The target is an FAD-binding domain-containing protein from Rotaria sordida, and the sequence used here may be just one domain of it.

Target sequence: MASTASSPFVVVVSGGGPVGLTFSLNLTMMMGKHAKIIIYEGRWFVDQHGITRWQGEEQGNTRRNQVVTLQDHVINQMPSFIQEGLFQKINERVWPTSRNIPIREVEDRLFDLIQPFVRNGQVELIPEQLNEQSKHSIE

The starting design is a minibinder of 63 residues: MNIVYSKNGYLIINMSFGSEDMALFAIPSKKGRIYVFDVDVTDMTEEDIDKEAEKYEEFVKRQ

Structure prediction before any mutation:
Amino acid sequence: MASTASSPFVVVVSGGGPVGLTFSLNLTMMMGKHAKIIIYEGRWFVDQHGITRWQGEEQGNTRRNQVVTLQDHVINQMPSFIQEGLFQKINERVWPTSRNIPIREVEDRLFDLIQPFVRNGQVELIPEQLNEQSKHSIE
Amino acid sequence: MNIVYSKNGYLIINMSFGSEDMALFAIPSKKGRIYVFDVDVTDMTEEDIDKEAEKYEEFVKRQ
Repeated sequence: MASTASSPFVVVVSGGGPVGLTFSLNLTMMMGKHAKIIIYEGRWFVDQHGITRWQGEEQGNTRRNQVVTLQDHVINQMPSFIQEGLFQKINERVWPTSRNIPIREVEDRLFDLIQPFVRNGQVELIPEQLNEQSKHSIE
Repeated sequence: MNIVYSKNGYLIINMSFGSEDMALFAIPSKKGRIYVFDVDVTDMTEEDIDKEAEKYEEFVKRQ
């Protein structure tokens, strides 16, 4: 069995929307420190305290307000950690009796869920759209 | 989340939220990294998706 001291397998994710964040969460929970995940998202920025956050009106951007119905067959395949994070205290109308949620809330919840993995070094967040000049990669 | 398309050693994984069709193109680089692109493929034909995949494949080749 390989040691956890081995160099991690690097995955670069272009896009931090619900799909990209869900993929990254599943991967980091399955792979642990065997994978290093780097997520590029142009809708983030770094605030005055050095913390990566979603751009809002002050940054000239609008959060996504479209309401979606999360399908049971999709949700039930997620680890319980993600299911609880998506539905914990969004508001009383959404959980436990409703799967209707604004996309911005999905993004916020998934972003919050991934923070422990950012802090432990398994995930890195880059507040840029991935392009030819993107030089950051974990080597 | 369903695998919709697999070609040339990469996968396209479709996932829908509401009226959108979203895909993940997972493309391995020659340096051993995997690049994953979260792409809105709503209203794209199979030809459009193939062209989009080629664009990302070329990007990955230059990394």

The site combines a target strand running from Phe9 to Ser14, a helix bearing Pro18, Val19 and Phe23, and the stretch from Leu130 to Glu139. The binder's fourth strand pairs with the target strand through backbone hydrogen bonds, its second and third strands cover target Val19, and its helix meets target Leu130 to Glu132.

All structures and outcomes here are computed rather than measured, with each change judged from a predicted interface. Every mutant is built on and compared with the template, meaning the best design so far.

The first mutant has serine in place of Phe37 and aspartate in place of Phe59. Both rings rest on target Leu130, with Phe37 also touching target Ser14, and Phe59 target Asn131 and Glu132. The predicted effect on binding is severely detrimental. No reliable pose emerges, plausibly because small polar side chains cannot replace the hydrophobic cover over Leu130.

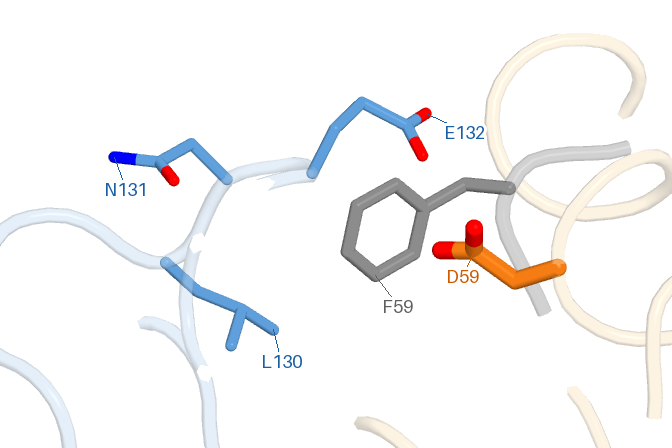
Aspartate in place of Phe59 is laid onto the earlier pose by target Leu130, Asn131 and Glu132, with the old side chain gray, the new orange and target residues blue. These views use one predicted model apiece and draw its polar contacts as dashes; a bond that most other predictions lack is treated as absent in the text.

The next mutant puts aspartate in place of Lys61, a helix residue without steady target contact, and asparagine in place of Gln63, which grazes target Glu132. The computed verdict is destabilizing for binding. The binder's placement becomes uncertain, which such sparse contacts do not explain.

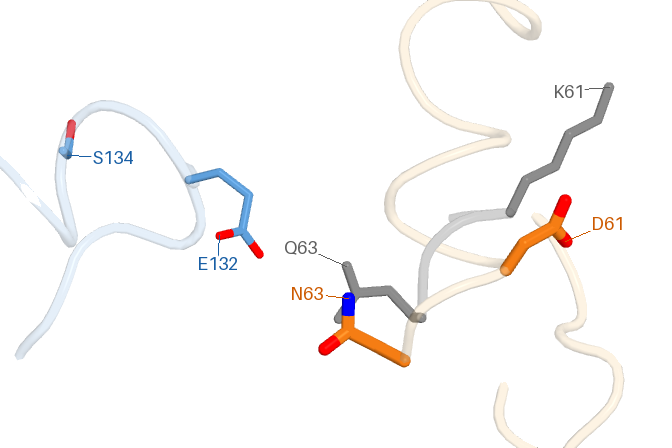
Aspartate in place of Lys61 and asparagine in place of Gln63 appear with target Glu132 and Ser134.

Leucine in place of Gly32 comes with glutamine in place of Arg62. The glycine, on the fourth strand, brushes target Phe9 and Val10, while the arginine forms a salt bridge with target Glu132. Under these edits, predicted affinity moves downward. Leu32 lies against Phe9 and makes a backbone hydrogen bond with Val10, but neutral Gln62 loses the bridge. Added contacts need not mean a better interface.

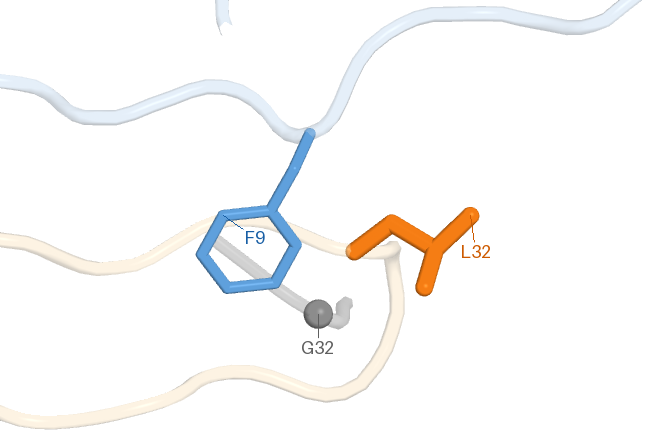
Leucine in place of Gly32 is shown beside target Phe9.

On the fourth strand, a mutant carries asparagine in place of Arg33 and leucine in place of Asp38. Arg33 touches target Val10 and pairs its charge with target Glu139; Asp38 touches target Val19 and shares a backbone hydrogen bond with target Ser14. The modelled effect on binding is detrimental. No dependable pose results, perhaps because both ends of the pairing strand are disturbed.

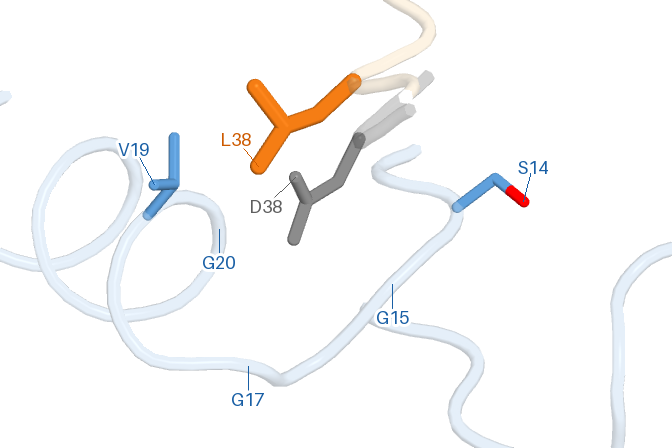
Leucine in place of Asp38 is laid onto the earlier pose near target Ser14, Val19 and Gly20.

Another mutant has histidine in place of Met22, which touches target Val19 from the third strand, and asparagine in place of Asp40, which has no steady partner on the target. The prediction is strongly stabilizing for binding, and this mutant becomes the template. His22 still touches Val19, Asn40 stays out of contact, and binder Phe17 gains target Val68. The contacts leave so large a gain unexplained, and neither edit can be credited alone.

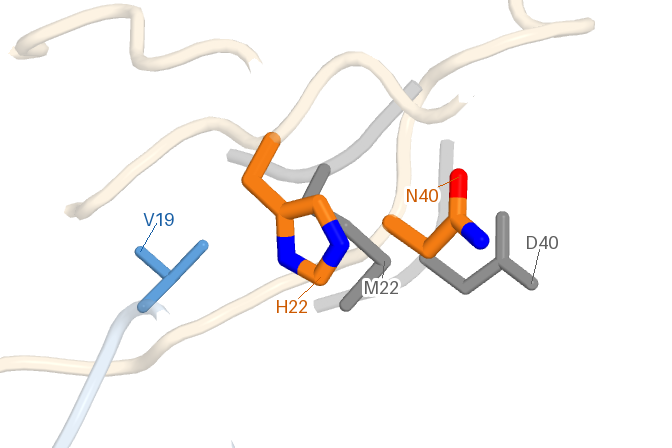
Histidine in place of Met22 and asparagine in place of Asp40 appear with target Val19.

Next come glutamate in place of Arg33 and phenylalanine in place of Arg62. In this template, Arg33 touches target Val10 and Ile138 and hydrogen-bonds to the target backbone at His136, while Arg62 bridges to target Glu132. Expected affinity hardly moves. Glu33 keeps Val10 and Phe62 has no steady contact. Binder Tyr35 gains target Leu130, which may offset the lost polar contacts, including a bond from binder Asp38 to target Gly20.

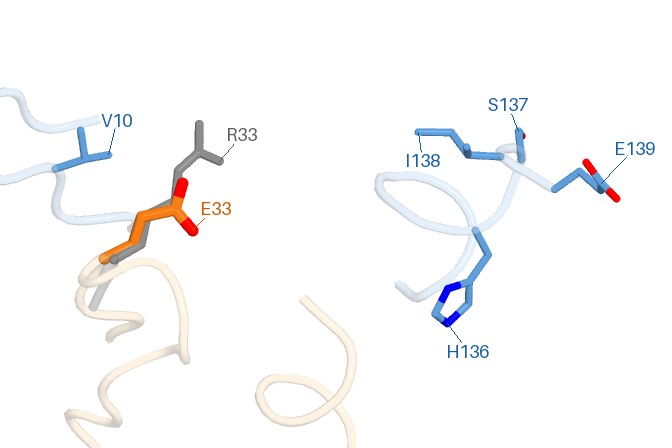
Glutamate in place of Arg33 is drawn with target Val10 and His136 through Glu139.

Glutamine in place of Leu24 is paired with arginine in place of Lys31. The leucine sits on target Val19 and Phe23, and the lysine reaches from a loop to target Glu139. The predicted effect on binding is unfavorable. Gln24 keeps both neighbors and Arg31 bonds to the backbone of Glu139, so the cost may lie in holding a polar amide against a hydrophobic patch.

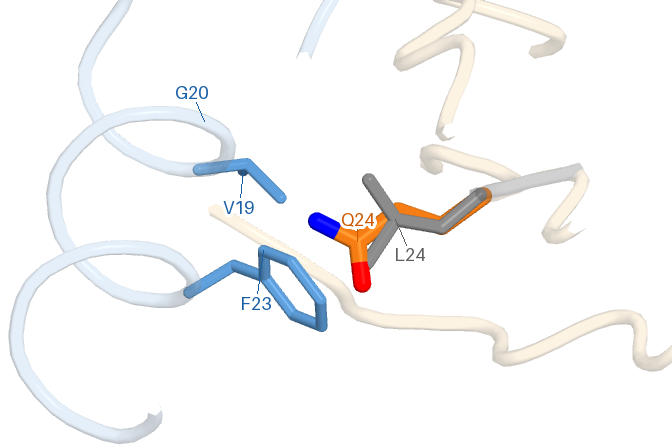
Glutamine in place of Leu24 appears with target Val19, Gly20 and Phe23.

The following mutant has asparagine in place of Arg33, which contacts target Val10, His136 and Ile138, and histidine in place of Tyr35, which lies on target Val12. The modelled verdict is destabilizing for binding. Asn33 retains only Val10, and His35 stays on Val12. The smaller side chains may cover this hydrophobic strand less well.

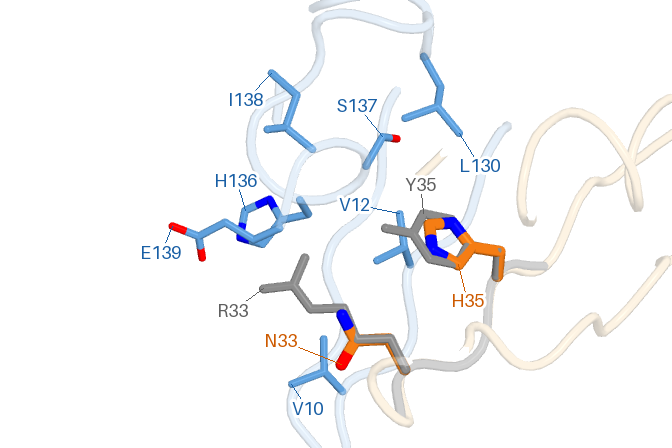
Asparagine in place of Arg33 and histidine in place of Tyr35 appear with target Val10, Val12, His136 and Ile138.

Asparagine in place of Arg33 returns with phenylalanine in place of Asp38. The arginine has the contacts just described, while the aspartate touches target Val19 and bonds to the target backbone at Ser14 and Gly20. Computed affinity moves downward. The strand pairing slips: Asn33 reaches target Pro8, and Phe38 settles among target Val13, Val19 and Phe23. Binder Glu20 loses its salt bridge with target Arg64. Burial of the ring may encourage a poorer alignment.

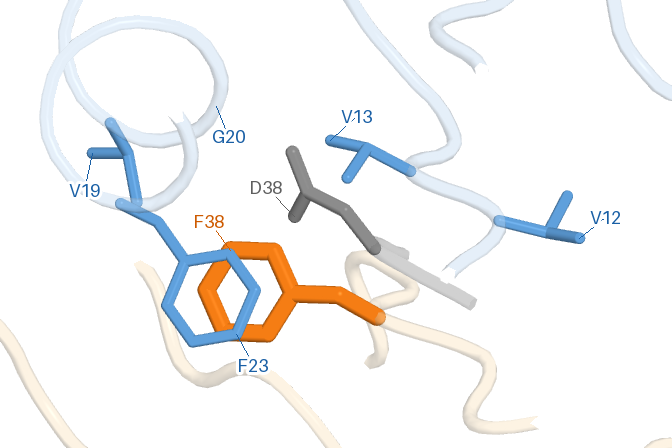
Phenylalanine in place of Asp38 appears with target Val13, Val19 and Phe23, the old binder laid onto the new pose.

Tryptophan in place of Leu24 and leucine in place of Asp38 alter two residues that touch target Val19. The expected effect on binding is detrimental. Trp24 keeps the old leucine's partners, target Val19 and Phe23, but the binder shifts and the backbone of Leu38 pairs with target Ile138 instead of Ser14. Extra bulk or lost polarity could be responsible.

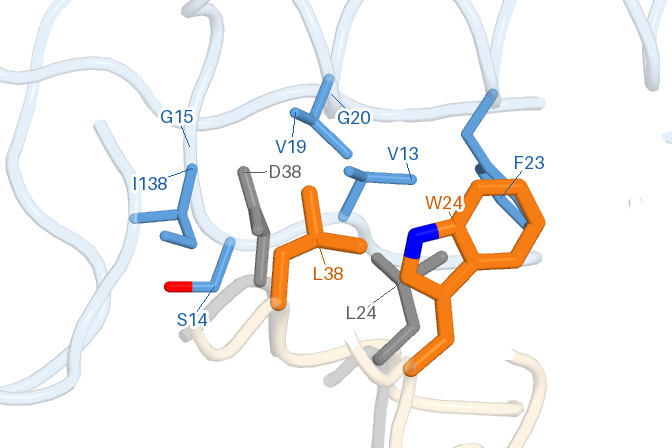
Tryptophan in place of Leu24 and leucine in place of Asp38 appear with target Val19, Phe23 and Ile138.

An aromatic mutant has tryptophan in place of Phe17 and tyrosine in place of Phe59. Phe17 nestles among target Pro18, Val68, Leu70, Ile103 and Val106, and Phe59 covers target Leu130 to Glu132. The prediction is about neutral for binding. Trp17 trades Val68 and Ile103 for target Val19, while Tyr59 adds a hydrogen bond to the target backbone at Asn131. These related rings seem to preserve enough packing.

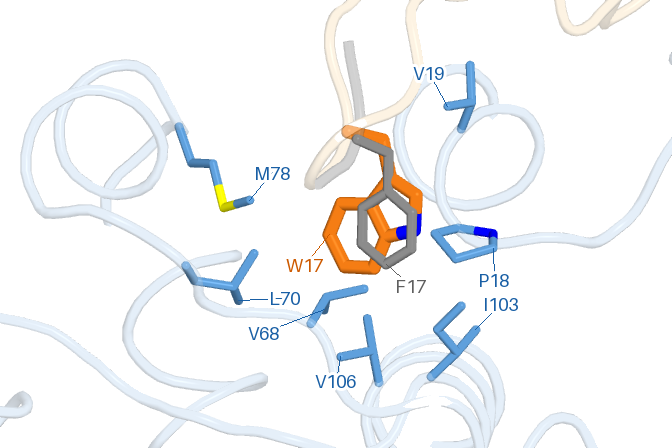
Tryptophan in place of Phe17 is drawn with target Pro18, Val19, Val68, Leu70, Ile103 and Val106.

Isoleucine in place of Gly18, a loop residue skimming target Val68 and Thr69, accompanies valine in place of Tyr35, which touches target Val12. Predicted affinity stays roughly level. Ile18 meets target Pro18 and Val68, and Val35 meets target Val12 and Ile138. Binder Phe17 gives up Val68, so packing may simply be redistributed.

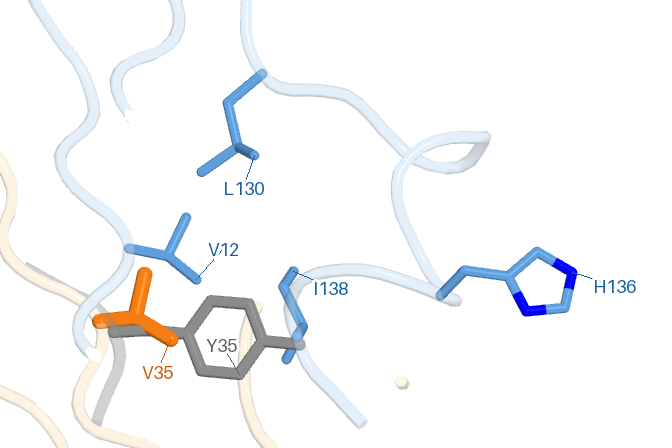
Valine in place of Tyr35 appears with target Val12, Leu130, His136 and Ile138.

The next mutant has phenylalanine in place of His22, on target Val19, and glutamate in place of Arg33, on target Val10, His136 and Ile138. The computed effect on binding is detrimental. Phe22 keeps Val19 and Glu33 keeps Val10, but binder Asp38 loses its bonds to target Ser14 and Gly20. Since Glu33 is tolerated in an earlier pairing, suspicion falls on Phe22, though it is not tested alone.

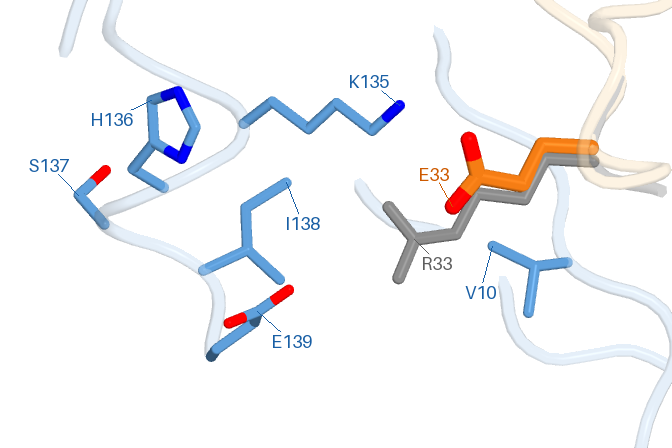
Glutamate in place of Arg33 is shown with target Val10 and Lys135 through Glu139.

Tryptophan in place of His22 comes with isoleucine in place of Gly32. The histidine rests on target Val19 and the glycine just reaches target Phe9. The predicted verdict is strongly destabilizing for binding. Trp22 remains on Val19, Ile32 meets target Val10 and Val12, and binder Arg33 moves from Val10 to Phe9. Bulk at either position may distort the fit.

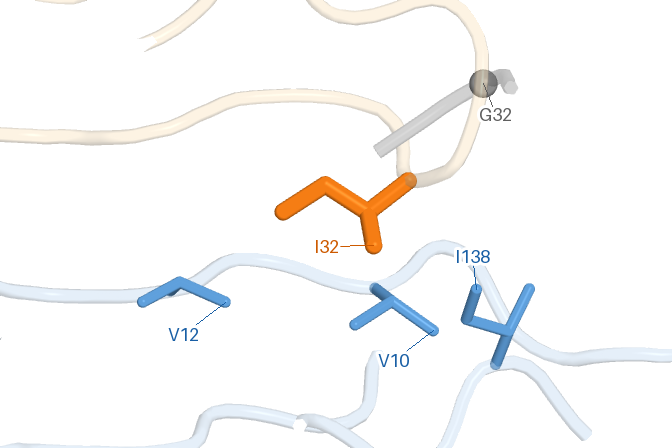
Isoleucine in place of Gly32 appears with target Val10, Val12 and Ile138.

Another mutant carries glutamine in place of Met1, which grazes target Gln77, and tyrosine in place of Arg33, which contacts target Val10, His136 and Ile138. Modelled affinity is essentially unmoved. Gln1 stays peripheral and Tyr33 lies against Val10 and His136, its ring perhaps standing in for the long stem of arginine.

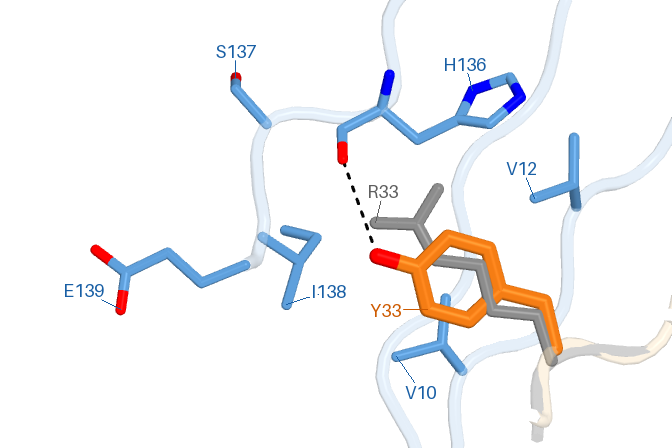
Tyrosine in place of Arg33 is drawn with target Val10, Val12 and His136 through Glu139.

Glutamine in place of Gly32, beside target Phe9, is combined with glutamate in place of Asp38, which contacts target Ser14, Val19 and Gly20. The predicted effect on binding is unfavorable. Gln32 leans on Phe9 and pairs its backbone with target Val10. Glu38 keeps Ser14 and Val19 but misses the Gly20 bond, suggesting that side-chain length matters even when charge is preserved.

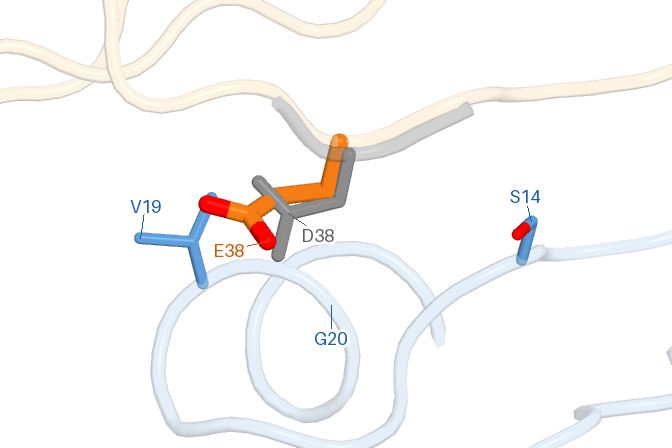
Glutamate in place of Asp38 appears with target Ser14, Val19 and Gly20.

Next are tyrosine in place of Phe17, in the hydrophobic pocket around target Leu70, and arginine in place of Asp38, which bonds to target Ser14 and Gly20. The computed verdict is destabilizing for binding. The binder repositions, with Tyr17 losing target Leu70, Ile103 and Val106, and Arg38 bonding to the backbone of target Ile138. The hydroxyl may suit the pocket poorly, and arginine cannot accept hydrogen bonds as aspartate does.

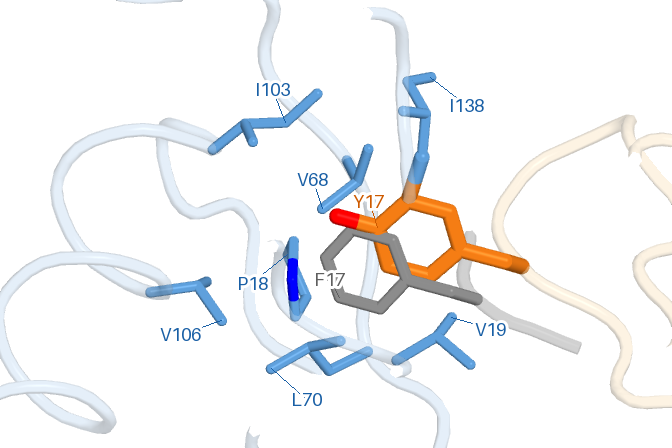
Tyrosine in place of Phe17 is shown with target Pro18, Val68, Leu70 and Ile138.

Asparagine in place of Val36 joins glutamate in place of Asp38. The valine pairs with the target backbone at Val12 and Ser14 and touches target Val13 and Phe23; the aspartate contacts target Ser14, Val19 and Gly20. Expected affinity moves sharply downward. Asn36 keeps those contacts and adds a bond to Val12, while Glu38 again misses Gly20. The drop exceeds that of the other Glu38 mutant, suggesting a penalty for burying the amide.

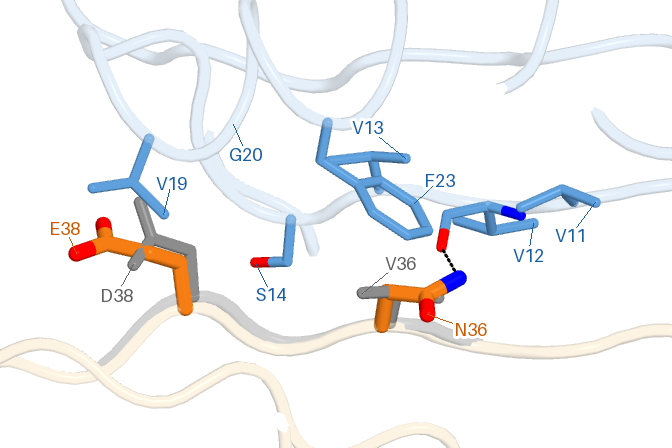
Asparagine in place of Val36 and glutamate in place of Asp38 appear with target Val12, Val13, Ser14, Gly20 and Phe23.

A further mutant has lysine in place of Ser16, on the second strand, and aspartate in place of Tyr56, on the helix. Neither old residue touches the target steadily. The predicted effect on binding is favorable, and both edits are kept. The new residues make no steady target contact either, so any benefit presumably comes indirectly, perhaps through the binder's own fold.

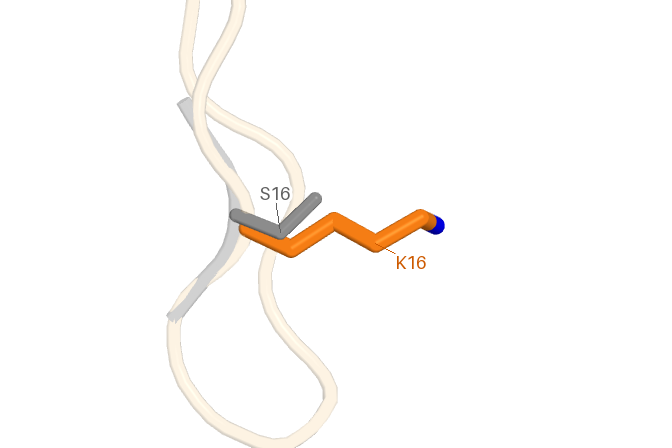
Lysine in place of Ser16 is shown with no target residue close enough to draw.

This mutant is the best design overall, with a confidently modelled interface and predicted binding far better than at the start. It carries lysine in place of Ser16, histidine in place of Met22, asparagine in place of Asp40 and aspartate in place of Tyr56.

Final sequence: MNIVYSKNGYLIINMKFGSEDHALFAIPSKKGRIYVFDVNVTDMTEEDIDKEAEKDEEFVKRQ

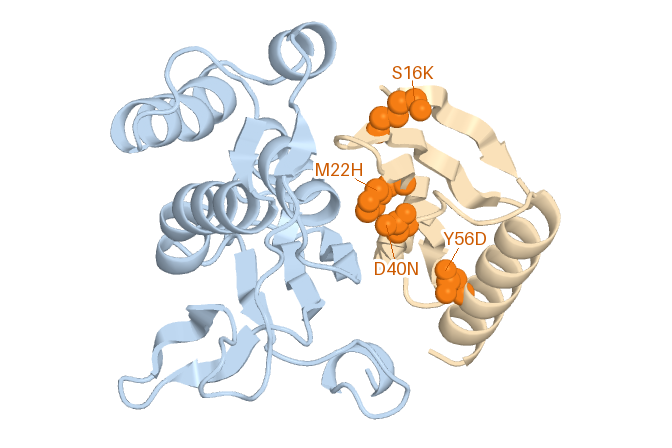
The final complex shows the target in pale blue, the binder in pale orange and side chains that differ from the start as orange spheres.

Against this target, the predictions favor a binder whose Ile34, Val36 and Asp38 pair with the target backbone at Val10, Val12 and Ser14. They favor hydrophobic side chains around that strand: Leu24 and Val36 against target Phe23, phenylalanine or tryptophan at 17 in the pocket by target Leu70, and aromatic rings at 37 and 59 over target Leu130. Aspartate looks best at 38, where it can bond to target Gly20, and histidine at 22, alongside Asn40. Lys16 and Asp56 together appear to help from outside the interface, while binder position 33 tolerates glutamate or tyrosine in some pairings.

Because the edits come in pairs, each single-position preference is an inference. With that caution, the predictions favor avoiding polar amides at binder positions 24 and 36, small polar residues at 37 and 59, asparagine at 33, larger rings at 22, bulky replacements for Gly32, and every replacement tried for Asp38.